Design review of a nanobody against an HxlR-type helix-turn-helix protein

The target is a bacterial protein containing an HxlR-type helix-turn-helix domain. Its sequence is: MARTAAVTECPMDWVLRILMGPWTTYILWVLLRSGPSRFGEIKRQVPGISAKVLTERLRMLESTGIVDRRYEATIPPRVTYSLTRRGEELRLVLNQLNELARQWRAADGKAVPAKEDEVRIAPPPAGGSAPAPMHAAEPAE

The starting nanobody is: QVQLQESGGGLVQPGGSLRLSCAASGTDISDDVLGWYRQAPGKERELVASIFPDGKTKYAESVEGRFTISRDNVKNTLYLQMNSLKPEDTAMYYCRDDDTESWGQGTQVTVSS

The two are predicted to dock like this:
């Protein structure tokens, strides 16, 4: 007796439909790297994305349980996007994809930035301290 | 692509009323955090009112009891009803979608005799 689900649906199909949309994996990579982020912070780290497309992708990711949208009813309000537990489970997959991309770039003789130089927008320093003391080197983009 | 367009500003006498509108296009605002902000000459832009997805509203102390924020999800439009206007309410009024961080162009409200 054939199993009813095995022929009609590949388990990868659902995940691939989410991840293969334009810009979607970039958005997820930004959230994995930067943590909870505001809309503008995400947009700045995904060059070329329009506000409309970013909105559509974030809403789709929210509807599938991968991204959480949190708002605080303060004055002014704060709206923050972050990965859910399900979204965080993509960390190993995307880290391994990044490692492969770095290997292919190096094999092609192209510059491979240091991992700390892949930082986009950092959150404010913990503890509410004054701006970080200046020192001889700052991360380059 | 995401555009917010304010209308309804104008000149009004003290004690008068105006209704501001903010029509959105390129995004569905029905589940967003939305707000009205204003900027008087020589001052920083300040929050006037916010409306949240659950329907709760919040107001700056200076306008509470006089202004009412609302939205019409069918028309994809945010409103600000302004009653009992005072000269200190004179400012450029902006709508903002706090989810997308989008601003409108602003509409001028002037309250003078």
């Amino acid at each position: 007796m054939a199993r009813t689900a095995a022929v009609t649906e590949c388990p990868m199909d659902w995940v691939l439909r989410i991840l293969m949309g334009p810009w979607t994996t970039y958005i997820l990579w930004v959230l994995l790297r930067s943590g909870p982020s505001r809309f503008g912070e995400i947009k700045r780290q995904v060059p070329g994305i329009s506000a409309k497309v970013l909105t559509e992708r974030l809403r789709m990711l929210e509807s599938t349980g991968i991204v959480d949208r949190r708002y605080e009813a303060t004055i002014p309000p704060r709206v923050t996007y972050s990965l859910t537990r399900r979204g965080e489970e993509l960390r190993l997959v995307l880290n391994q994809l990044n490692e492969l991309a770095r290997q292919w770039r190096a094999a092609d003789g192209k510059a491979v930035p240091a991992k700390e130089d892949e930082v986009r927008i950092a959150p404010p320093p913990a503890g509410g301290s004054a701006p970080a003391p200046m020192h001889a080197a700052e991360p380059a983009e | 692509q995401v555009q917010l367009q304010e209308s309804g500003g104008g000149l009004v006498q003290p004690g008068g009323s105006l209704r501001l509108s903010c029509a959105a296009s390129g995004t569905d605002i029905s589940d967003d955090v939305l707000g009205w902000y204003r900027q008087a000459p020589g001052k920083e832009r300040e929050l006037v009112a916010s409306i949240f997805p659950d329907g709760k509203t919040k107001y700056a102390e200076s306008v509470e009891g006089r202004f009412t924020i609302s939205r019409d999800n069918v028309k994809n439009t945010l409103y600000l009803q302004m009653n009992s206007l005072k000269p200190e309410d004179t400012a450029m009024y902006y709508c903002r979608d706090d989810d997308t961080e989008s601003w409108g162009q602003g509409t001028q409200v002037t309250v003078s005799s």

The target site spans helical residues (Phe39, Gly40, Thr55, Arg59), strand residues (Arg69, Tyr71, Val79, Tyr81) and loop residues (Arg38, Ala73, Pro76, Pro77). Numbering is sequential along each chain and follows no antibody scheme. Every structure and every verdict on binding here is computed, not measured.

The first variant makes the nanobody swaps Gly26Ser + Asp28Glu in CDR1, where Gly26 grazes target Lys52 and Asp28 has no lasting contact. Predicted affinity rises, and this becomes the working design. The nanobody shifts, Ser26 sits clear of the target, and framework Val2 leaves target Ala51. Glu28 gains a backbone hydrogen bond to target Arg59, which may help, though neither swap is isolated.

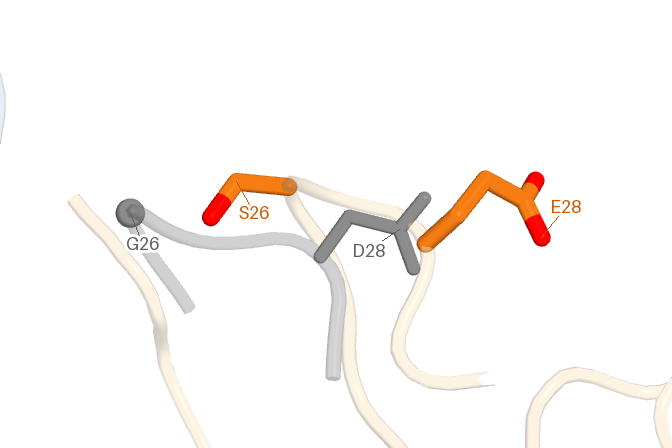
Gly26Ser + Asp28Glu, with old side chains in gray and new in orange; target residues, blue in close-ups, are too distant to appear here. Throughout, dashed lines are the polar contacts of just the one model drawn; the text follows the consensus of the predictions, so the two can differ.

Pro53Ser + Asp99Ser changes a CDR2 proline resting on target Tyr71 and a CDR3 aspartate that salt-bridges target Arg69, touches Val79 and makes a backbone hydrogen bond to Tyr81. The variant ranks worse. It docks differently, with Ser53 at target Phe39 and Thr55 and Ser99 skimming Arg38, suggesting that one or both original residues hold the pose.

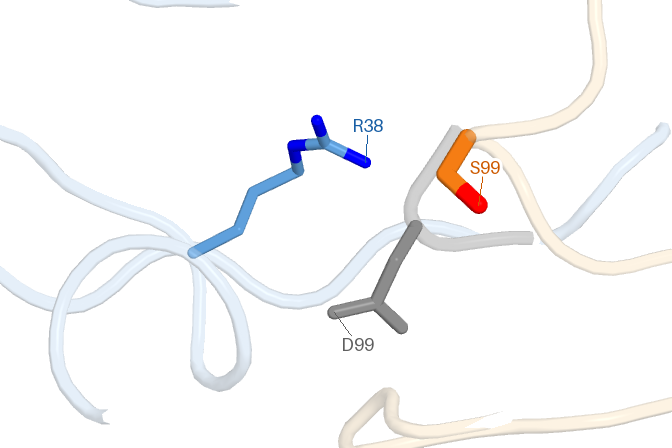
Asp99Ser near target Arg38, with the old binder laid onto the new pose.

Asp32Ser + Ser50Leu replaces a CDR1 salt bridge to target Arg59 and a CDR2 serine at the edge of target Pro77. Predicted affinity falls sharply. No reliable pose emerges, so lost charge pairing and crowding by leucine are only possibilities.

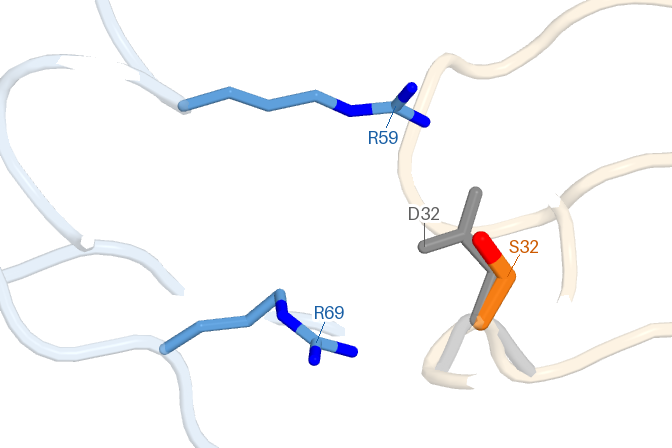
Asp32Ser with target Arg59 and Arg69, the variant laid onto the earlier pose.

In Asp31Tyr + Phe52Tyr, the outgoing CDR1 aspartate holds target Arg69 by a salt bridge and a backbone hydrogen bond, but lies near the like-charged target Glu62. Phe52 of CDR2 covers target Tyr71, Ala73 and Pro77. This variant is expected to be a weaker binder. Its placement is too uncertain for contacts to explain why.

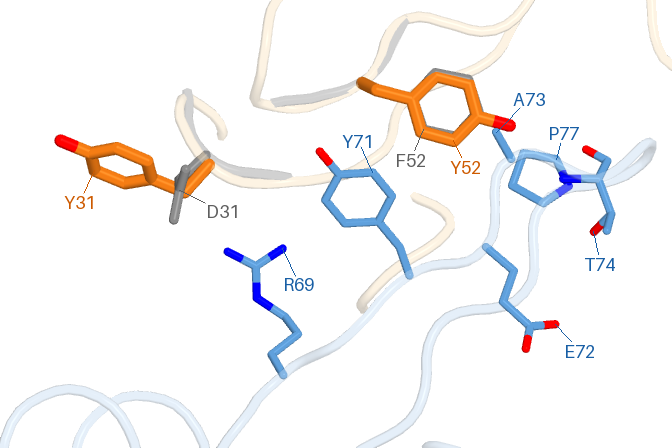
Asp31Tyr + Phe52Tyr laid onto the earlier pose, near target Arg69, Tyr71, Ala73 and Pro77.

Val33Met + Thr100Trp enlarges a CDR1 valine nestled against target Tyr71, Pro77 and Val79, and a CDR3 threonine lying on target Phe39 and Thr55. The pair is predicted to impair binding. Met33 keeps the same partners, while Trp100 also reaches target Arg59, Arg69 and Tyr81. The bulk may unseat the nanobody, whose Phe52 loses target Tyr71 and whose Asp98 loses target Pro77.

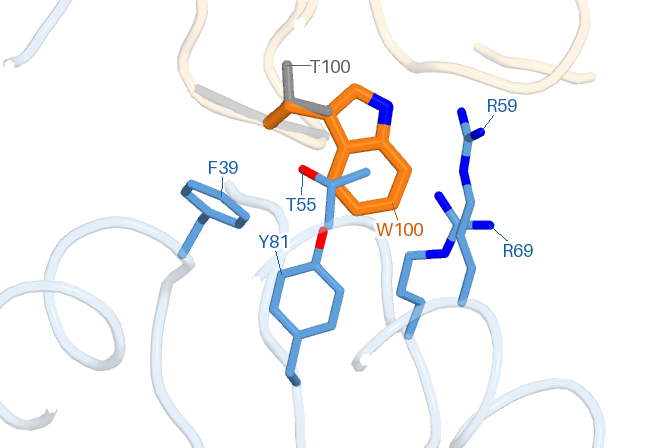
Thr100Trp among target Phe39, Thr55, Arg59, Arg69 and Tyr81, with the old binder laid onto the new pose.

Asp32Ser + Phe52Leu exchanges the acid paired with target Arg59 and the ring over target Tyr71, Ala73 and Pro77. It is predicted to bind more weakly. In a shifted pose, Ser32 hardly reaches Arg59 and Leu52 retains only Tyr71. Binder Asp99 picks up a salt bridge to Arg59, apparently too little to compensate.

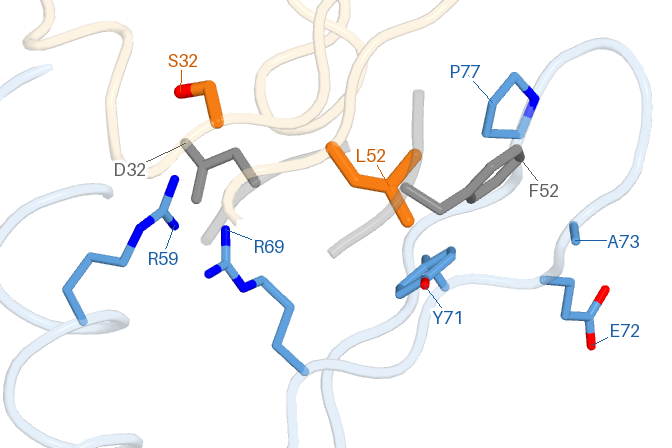
Asp32Ser + Phe52Leu beside target Arg59, Arg69, Tyr71, Ala73 and Pro77.

Pro53Gly + Lys58Ile alters CDR2, where Pro53 meets target Tyr71 and Lys58 lies against target Ala73, hydrogen-bonding to its backbone. The variant ranks far worse. There is no dependable pose to inspect, but glycine could loosen the loop, and an isoleucine side chain cannot donate that bond.

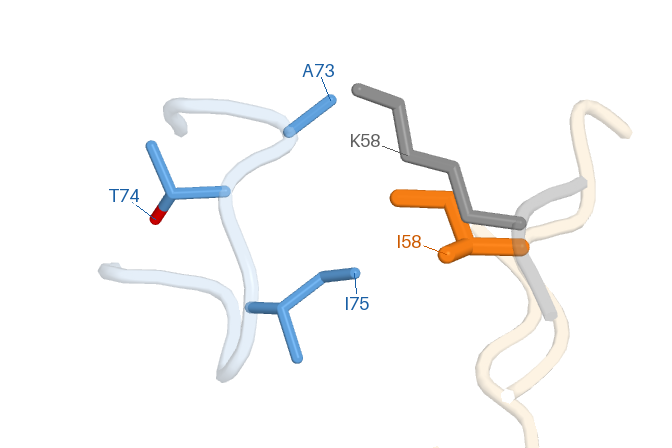
Lys58Ile beside target Ala73, Thr74 and Ile75.

Asp32Ser + Asp54Asn neutralizes the partner of target Arg59 and a CDR2 aspartate that brushes target Tyr71. Predicted affinity falls. Ser32 hydrogen-bonds to Arg59, and Asn54 has no stable contact. As the pose shifts, binder Asp31 and Asp99 pair with Arg59, but binder Glu28 loses its bond there and CDR3 loses some packing. Other acids seem to be imperfect substitutes for Asp32.

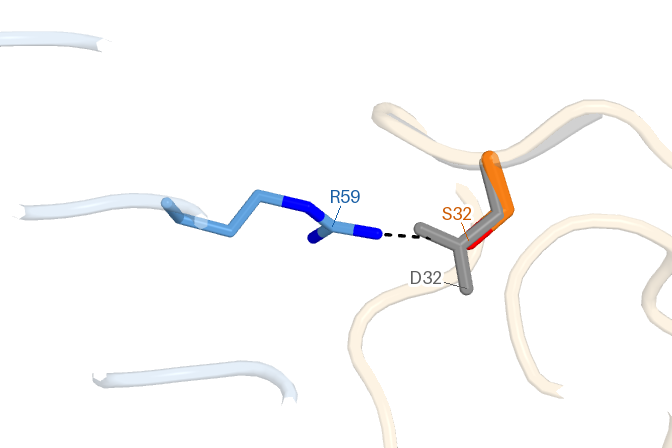
Asp32Ser at target Arg59, with the old binder laid onto the new pose.

Thr100Glu is a single swap of the residue lying on target Phe39 and Thr55. It ranks worse. Glu100 keeps both partners and adds a hydrogen bond to Thr55, but the pose moves, and binder Asp99 loses its packing against target Arg69 and its backbone bond to Tyr81. Like tryptophan, glutamate may be too large here.

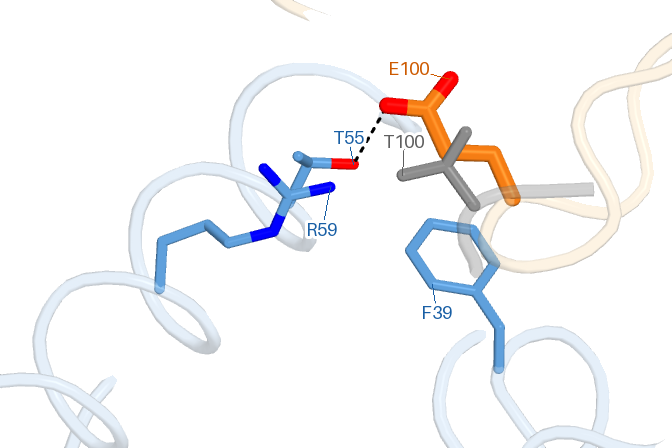
Thr100Glu with target Phe39, Thr55 and Arg59.

Ser50Tyr + Asp97Ser replaces the serine bordering target Pro77 and a CDR3 acid that salt-bridges target Arg59. The result is expected to be a weaker binder. Tyr50 settles on Pro77 while binder Phe52 comes off it, and Ser97 holds nothing. Either competition for the proline or the missing charge could be responsible.

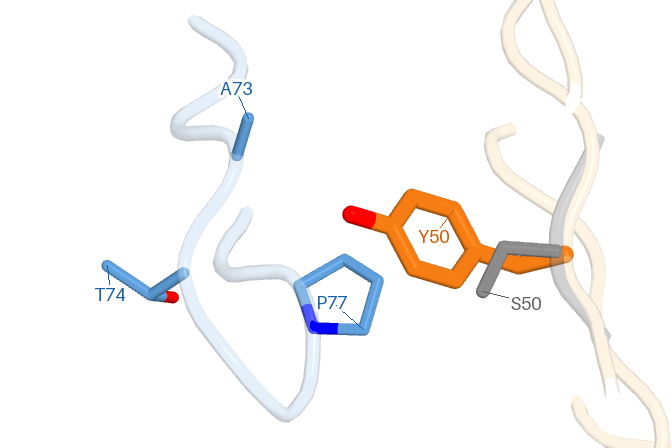
Ser50Tyr near target Ala73, Thr74 and Pro77, with the old binder laid onto the new pose.

Glu28Asp + Asp31Thr reverts the residue with a backbone bond to target Arg59 and replaces the acid that pairs with target Arg69 near Glu62. This variant is predicted to bind more tightly and becomes the working design. Asp28 keeps the backbone bond, while Thr31 hydrogen-bonds to Arg69 and makes a backbone bond to target Tyr71. Relief of repulsion from Glu62 is a plausible reason, though the swaps are not separated.

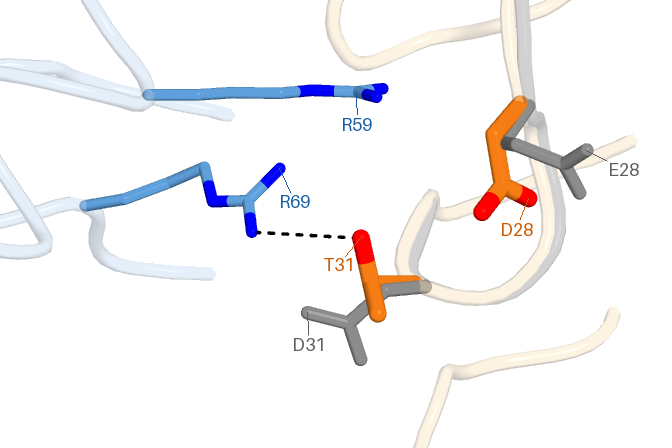
Glu28Asp + Asp31Thr with target Arg59 and Arg69, the old binder laid onto the new pose.

Ser26Gln + Thr31Tyr changes a serine now grazing target Lys52 and the threonine bonded to target Arg69 and Tyr71. Predicted affinity falls steeply. Gln26 stays peripheral, and Tyr31 makes only a backbone bond to Arg69. Binder Asp32 loses a salt bridge to Arg69, and binder Asp99 its bond to target Tyr81. Both variants carrying Tyr31 rank lower, hinting that a large ring fits poorly.

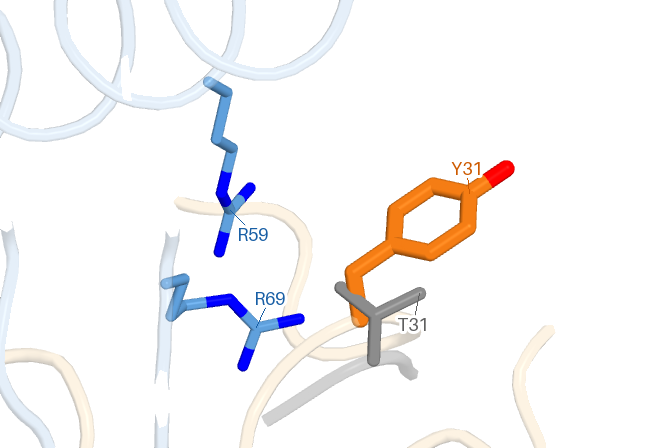
Thr31Tyr beside target Arg59 and Arg69.

Asp98Phe swaps a CDR3 acid in only glancing contact with target Pro77 and Val79. It is predicted to improve binding greatly and joins the working design. Phe98 lies against Pro77, and framework Leu47 takes over from framework Tyr37 at target Pro76. Binder Arg96 is no longer close to the like-charged target Arg38, though binder Thr31 loses its bond to target Tyr71. An aromatic ring probably suits this nonpolar patch better than a carboxylate, which is costly to strip of water.

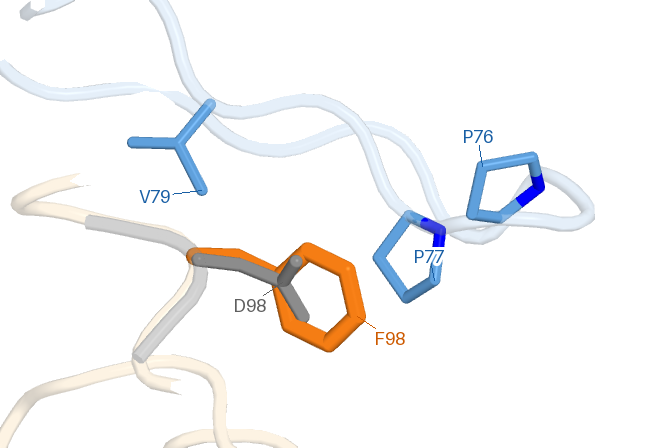
Asp98Phe with target Pro76, Pro77 and Val79.

Asp28Ser changes the CDR1 residue whose backbone bonds to target Arg59. Predicted affinity is about the same, and the working design keeps Asp28. Ser28 makes the same bond, so the side chain appears to matter little.

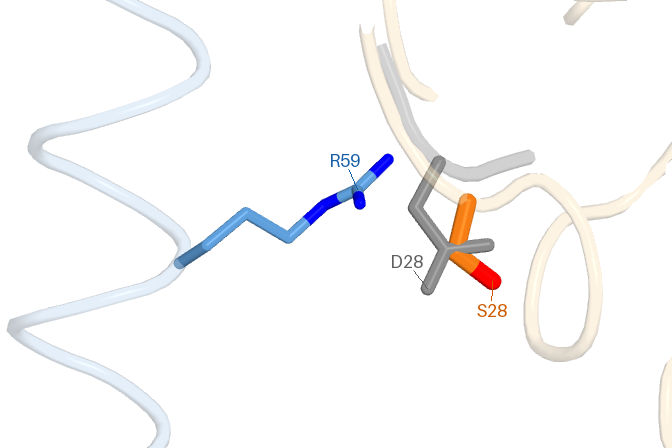
Asp28Ser beside target Arg59.

Val33Glu + Phe52Leu replaces two residues that share target Tyr71 and Pro77, the valine also touching Val79 and the phenylalanine Ala73. The variant is predicted to bind far more weakly. No trustworthy pose results, but placing a charge on nonpolar surface while removing a ring is a likely cause.

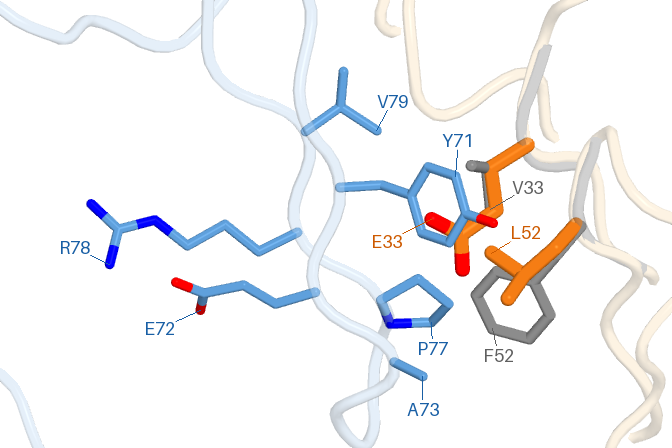
Val33Glu + Phe52Leu laid onto the earlier pose, near target Tyr71, Ala73, Pro77 and Val79.

The best design overall carries Gly26Ser + Asp31Thr + Asp98Phe. It ranks far better than the start and has a confidently predicted interface. Its sequence is: QVQLQESGGGLVQPGGSLRLSCAASSTDISTDVLGWYRQAPGKERELVASIFPDGKTKYAESVEGRFTISRDNVKNTLYLQMNSLKPEDTAMYYCRDFDTESWGQGTQVTVSS

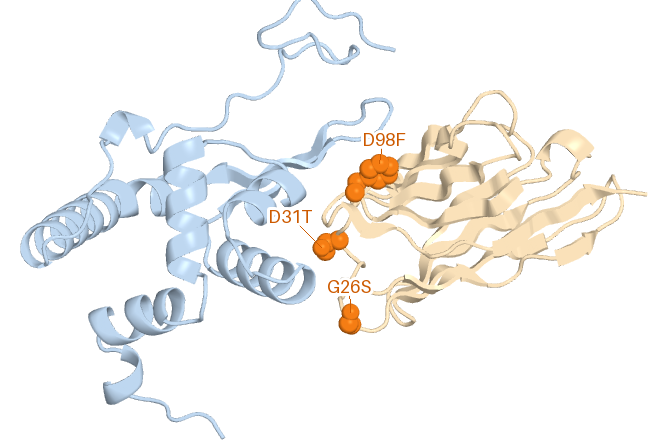
The final complex, with the target pale blue, the binder pale orange and side chains that differ from the start as orange spheres.

The predictions favor nonpolar cover for target Tyr71, Pro77 and Val79, supplied by binder Val33, Phe52, Pro53 and Phe98. Phe98 has the clearest support, since its swap is tested alone. Around that patch they favor acids facing the target's arginines: binder Asp32 at Arg59 and Arg69, binder Asp99 at Arg69, and binder Glu101, which is never varied, at Arg38. Small neutral threonines suit binder positions 31 and 100, binder Lys58 supplies a hydrogen bond to the target's Ala73 backbone, and position 28 appears tolerant.

The predictions disfavor bulk at binder positions 31, 50 and 100, charge at 33 and 98, and replacing Asp32, Phe52, Pro53 or Asp99, although most of that evidence comes from paired swaps. They also count against extra contacts that come at the expense of those already seating CDR2 and CDR3.